# A minibinder for a Pseudomonas DUF6508 protein

The starting design is a 76-residue minibinder whose three helices rest against a DUF6508 domain-containing protein from Pseudomonas.

Starting binder: MNLENVEKIKPDIEDEALLMVRKYYKKYGDQLITLKLVAEELKSYIEASKGKMSEEKRFVYNELIEILEDEIKSLE

Target: MGFLKRVKGLFAKPEVAAQAWPGPAEIDELLAYLPLLYPGGGAIRTSEVHGDNPWPVYVPVVTDFFAVLARDCWQDLGYSIEAGHVVRDDPARLDHADLAQLRSQLTYCCRGERFCDGHWRAMIEQGHVLRILQRLEQLR

All three helices meet a hydrophobic stretch of target helix bearing F3, L4, V7, L10 and F11. The binder also reaches target R111, R114 and F115, and target loops carrying W55, L77 and D117. All structures and binding outcomes here are computed predictions, not laboratory measurements.

Each trial mutates the working design, the best so far, and is compared with it. Residues belong to the binder unless marked as the target's.

## Trial 1: E71A

E71, in helix 3, touches target L4 and forms a salt bridge with target K8. Is E71A predicted to harm or help the complex?

Neither; it is roughly neutral. Alanine loses the bridge and only grazes target L4, suggesting that these contacts contribute little.

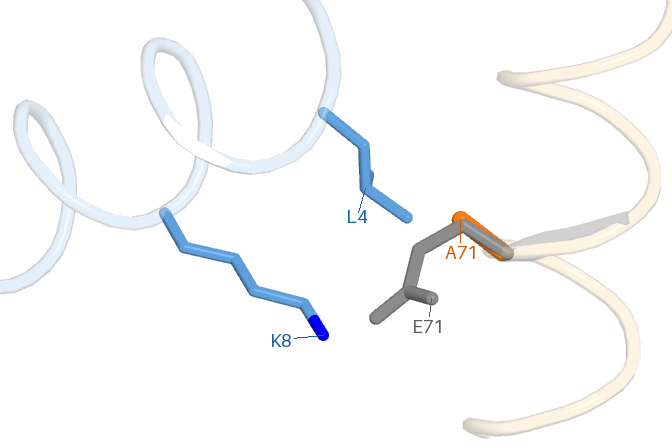
E71A beside target L4 and K8, with the old side chain gray, the new one orange and target residues blue. Here and below, any dashes link polar atoms that lie close in one sampled model; only those that persist from model to model count as bonds in the text.

## Trial 2: I67V

I67, in helix 3, lies against target F3 and L4. Is I67V expected to increase affinity?

No; little change is expected. The shorter valine reaches only target L4, which appears sufficient here.

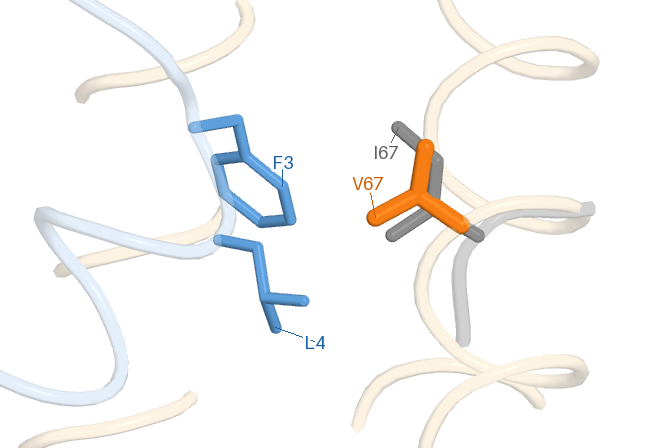
I67V with target F3 and L4.

## Trial 3: D12H/I13E

In helix 1, D12 rests on target R114 and I13 brushes it. Is D12H/I13E deleterious to predicted binding?

No, it is neutral. H12 scarcely reaches target R114, and E13 has no steady partner. Gains elsewhere, including M20 against target F115, may compensate.

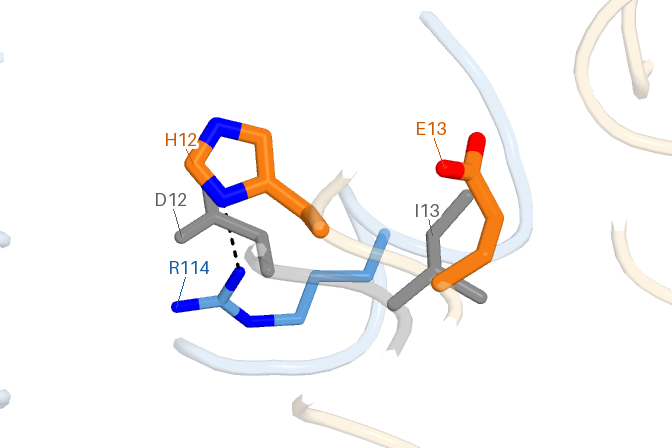
D12H/I13E with target R114.

## Trial 4: R22W/Y25V

In helix 1, R22 lightly touches target L10, E15 and L77, while Y25 leans on target F11. Does R22W/Y25V harm or help the modelled complex?

It harms it. The variant cannot be placed reliably, so its contacts are unknown. Tryptophan may crowd the interface, or valine may leave target F11 exposed, but neither mutation is tested alone.

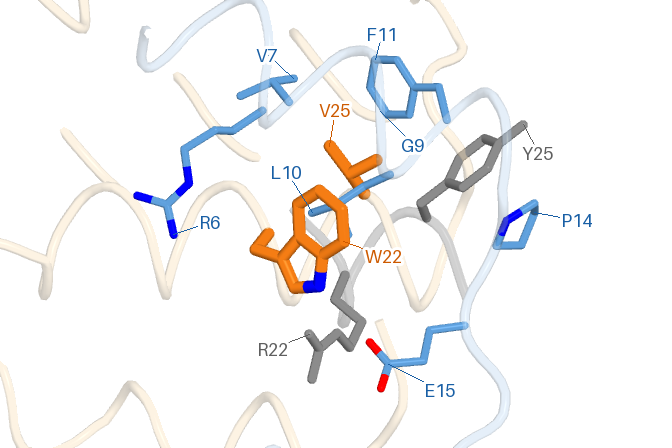
R22W/Y25V laid onto the earlier design's pose, with target R6, V7, G9, L10, F11, P14 and E15.

## Trial 5: N5I/L18I

In helix 1, N5 meets target W55, and L18 nestles among target F3, R6, V7 and L10. Is N5I/L18I expected to raise affinity?

No; it should stay about the same. I5 keeps target W55, while I18 retains its partners except target L10. Similar packing probably explains the tie.

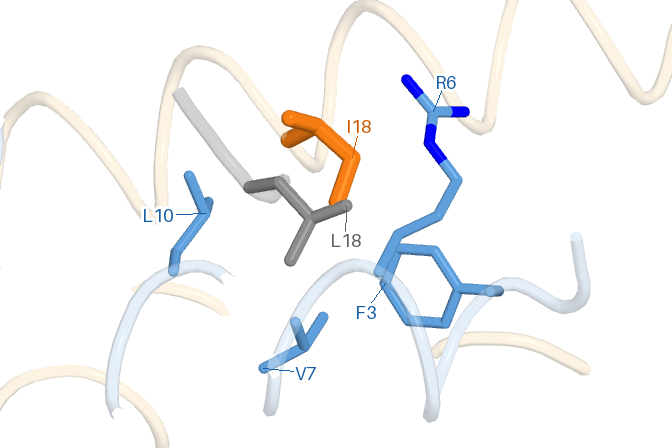
L18I with target F3, R6, V7 and L10.

## Trial 6: D12T

D12 sits against target R114. Is D12T predicted to be deleterious?

No, it is neutral. Threonine only skims that arginine, again suggesting that this design does not need an acid at position 12.

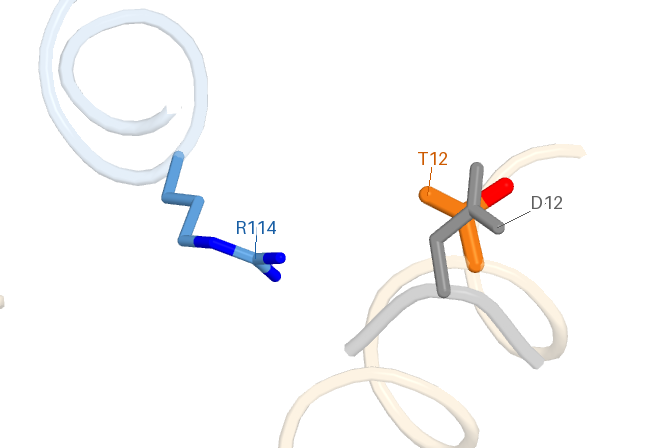
D12T with target R114.

## Trial 7: L18I

L18 contacts target F3, R6, V7 and L10. Is L18I alone harmful or helpful to predicted binding?

Neither. Isoleucine keeps the same partners, although E14 loses its salt bridge to target R6. The site seems to accept either branching pattern.

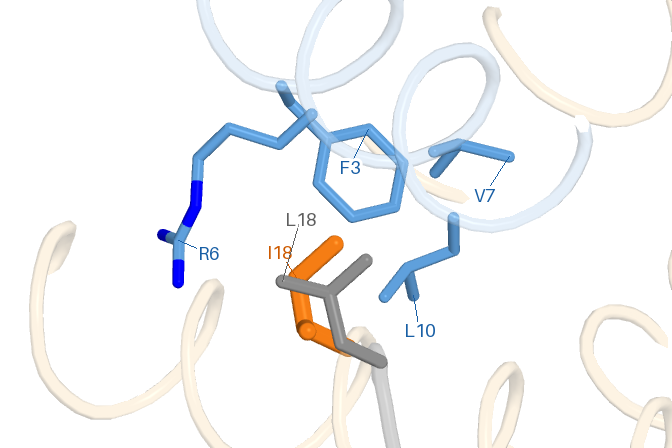
L18I among target F3, R6, V7 and L10.

## Trial 8: E71V

E71 lies on target L4 and pairs with target K8. Is E71V expected to increase affinity?

No; no real change is expected. Valine keeps the contact with target L4, and the salt bridge again looks dispensable.

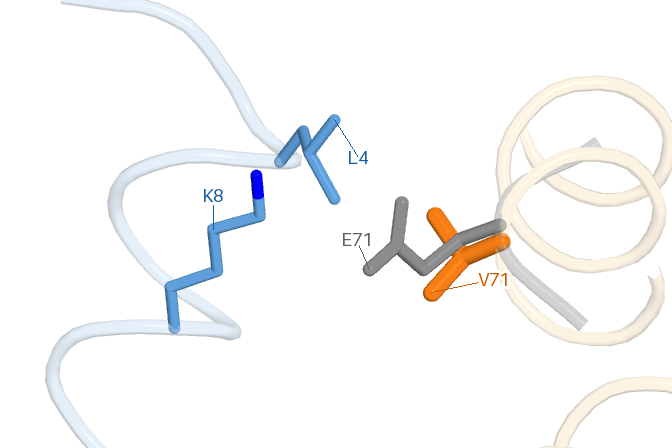
E71V with target L4 and K8.

## Trial 9: D15N

D15, in helix 1, forms a salt bridge with target R6. Is D15N deleterious to modelled binding?

No, it is neutral. Asparagine hydrogen-bonds to the same arginine, which may stand in for the charge pair.

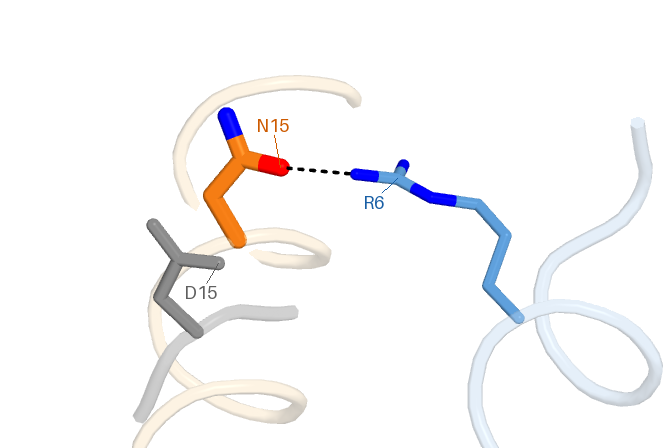
D15N with target R6.

## Trial 10: Y45R

Y45, in helix 2, rests against target I81 and F115. Is Y45R predicted to harm or help the complex?

It helps greatly and enters the working design. Arginine keeps both partners, presumably through its long hydrocarbon stem. Meanwhile, D15 trades its salt bridge with target R6 for bridges to target R111 and R114. That shift may contribute, as R45's own contacts do not explain the gain.

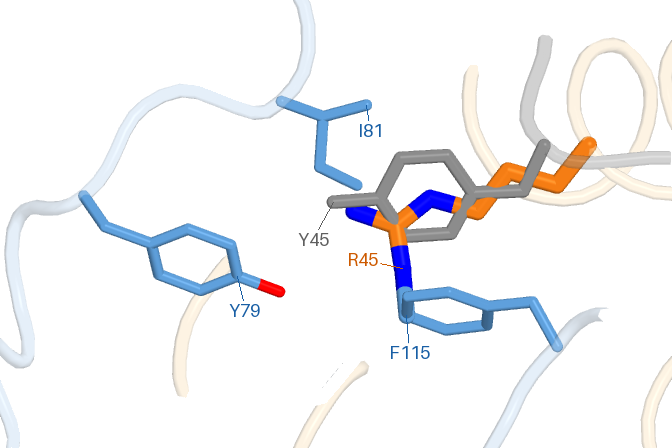
Y45R with target Y79, I81 and F115.

## Trial 11: S49N

S49, in helix 2, only brushes target C116. Is S49N expected to increase affinity?

Yes, a large increase is expected, and it joins Y45R in the working design. The longer asparagine reaches target F115, as does M20, so fuller enclosure of that ring is a plausible cause. D15 returns to target R6, suggesting that its bridges to target R111 and R114 are not essential.

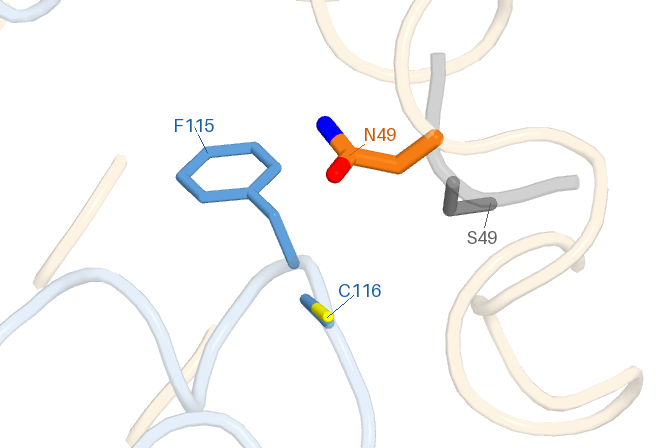
S49N with target F115 and C116.

## Trial 12: I9V

In the working design, I9 of helix 1 lies against target W55. Is I9V deleterious to predicted binding?

Yes, it is deleterious, so I9 stays. Valine still meets the tryptophan but, being a carbon smaller, probably covers less of its ring.

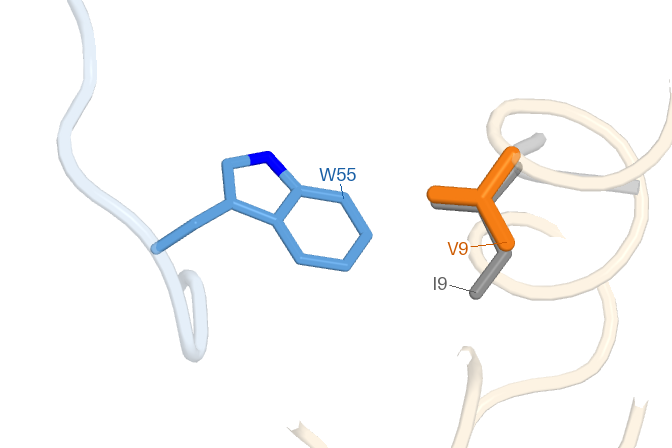
I9V with target W55.

## Trial 13: K8E/L19F

In helix 1, the binder's K8 has no steady target contact, while L19 touches target L77 and R111. Does K8E/L19F harm or help the modelled complex?

It helps, and both mutations are carried forward. F19 keeps leucine's partners and adds target Y79, while D15 again bridges to target R111 and R114. E8 finds no steady partner. Broader aromatic packing is a likely reason, but neither mutation is isolated, and the charge reversal could also matter.

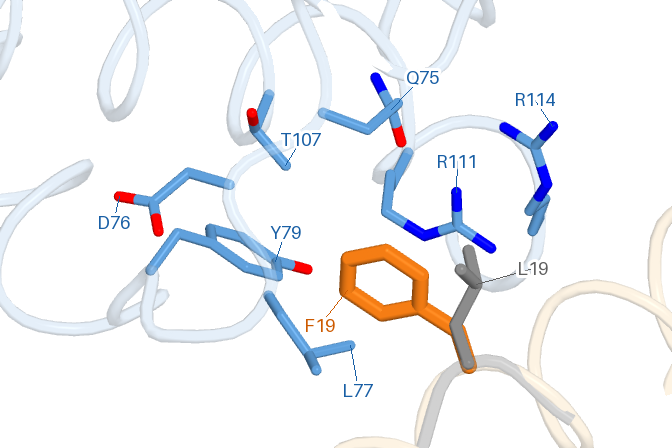
L19F with target Q75, D76, L77, Y79, T107, R111 and R114.

## Trial 14: L64W

L64, in helix 3, touches target F3. Is L64W expected to increase affinity?

No; a decrease is expected, and leucine stays. Tryptophan still meets target F3, but E14 and L18 lose touch with it, suggesting that the extra bulk disturbs their shared packing.

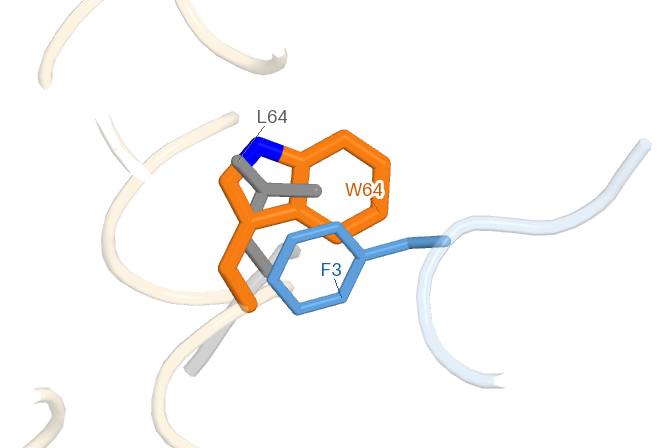
L64W with target F3.

## Trial 15: E16D

E16, in helix 1, forms a salt bridge with target R111 and lies along target R114 and F115. Is E16D predicted to be deleterious?

No, it is neutral, and E16 stays. Aspartate bridges to both arginines but loses target F115, changes that may cancel.

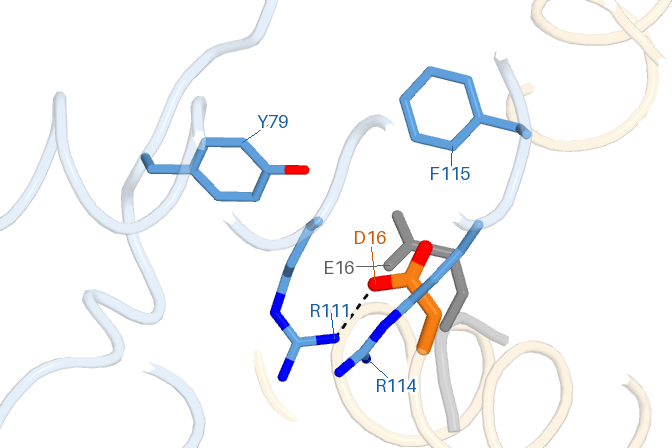
E16D with target Y79, R111, R114 and F115.

## Trial 16: L18F

L18 still sits among target F3, R6, V7 and L10. Is L18F harmful or helpful to predicted binding?

Neither, so L18 remains. Phenylalanine keeps those partners except target F3. The site apparently tolerates a ring without rewarding it.

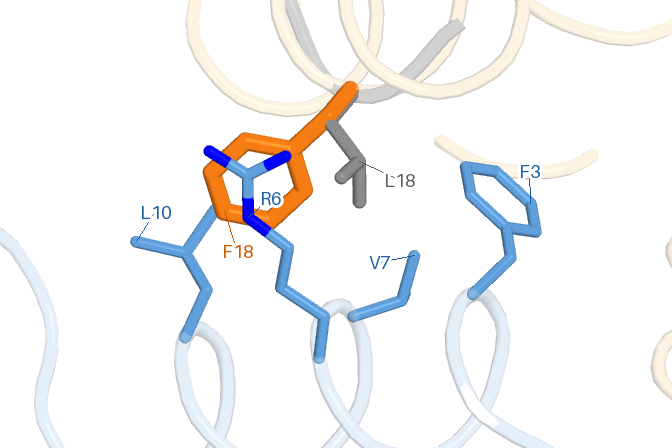
L18F with target F3, R6, V7 and L10.

## Trial 17: E14T/R45Y

E14, in helix 1, touches target F3, and R45 touches target F115. Is E14T/R45Y expected to increase affinity?

No; a decrease is expected, and neither is kept. T14 retains target F3 and Y45 meets target I81 and F115, but N5 and I9 lose target W55. Trial 10 makes the loss of arginine a plausible cause, though E14T may share responsibility.

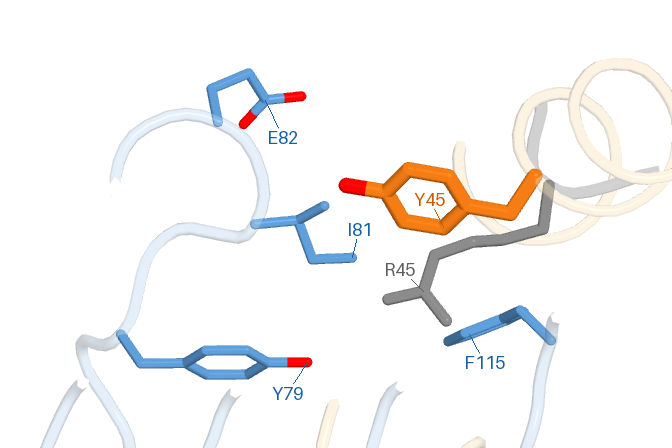
R45Y with target Y79, I81, E82 and F115.

## What this target wants from a binder

The best design carries K8E/L19F/Y45R/S49N. Its predicted binding is far better than the start's, and its interface is modelled with confidence.

Final binder: MNLENVEEIKPDIEDEALFMVRKYYKKYGDQLITLKLVAEELKSRIEANKGKMSEEKRFVYNELIEILEDEIKSLE

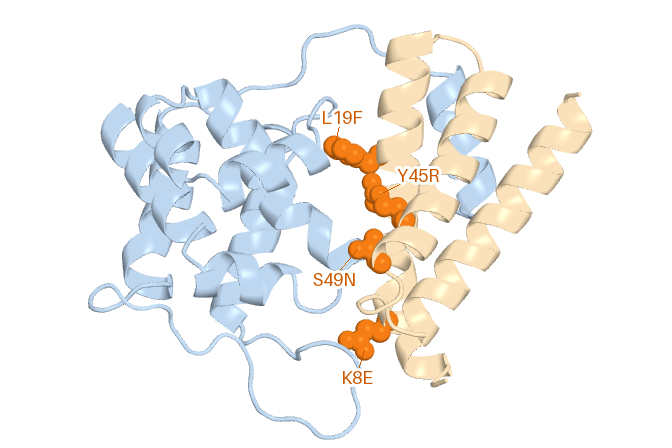
The final complex, with the target pale blue, the binder pale orange and the K8E/L19F/Y45R/S49N side chains as orange spheres.

The predictions most strongly favor arginine at binder position 45 and asparagine at 49, both against target F115. They also favor phenylalanine at 19, facing target L77, Y79 and R111, at least when paired with K8E. Acids at 15 and 16 complement target R111 and R114, and either acid serves at 16. The backbones of K52 and S54 and the charge of K57 engage target D117, though no trial tests them.

For the hydrophobic contacts, the predictions favor isoleucine at 9 against target W55 and leucine at 64 against target F3. Position 18 accepts leucine, isoleucine or phenylalanine, while V21, Y25, Q31, T34 and L35 surround target F11. Positions 12, 67 and 71 tolerate the replacements tried.

The predictions argue against shrinking I9 to valine, enlarging L64 to tryptophan, and making the paired mutations R22W/Y25V or E14T/R45Y.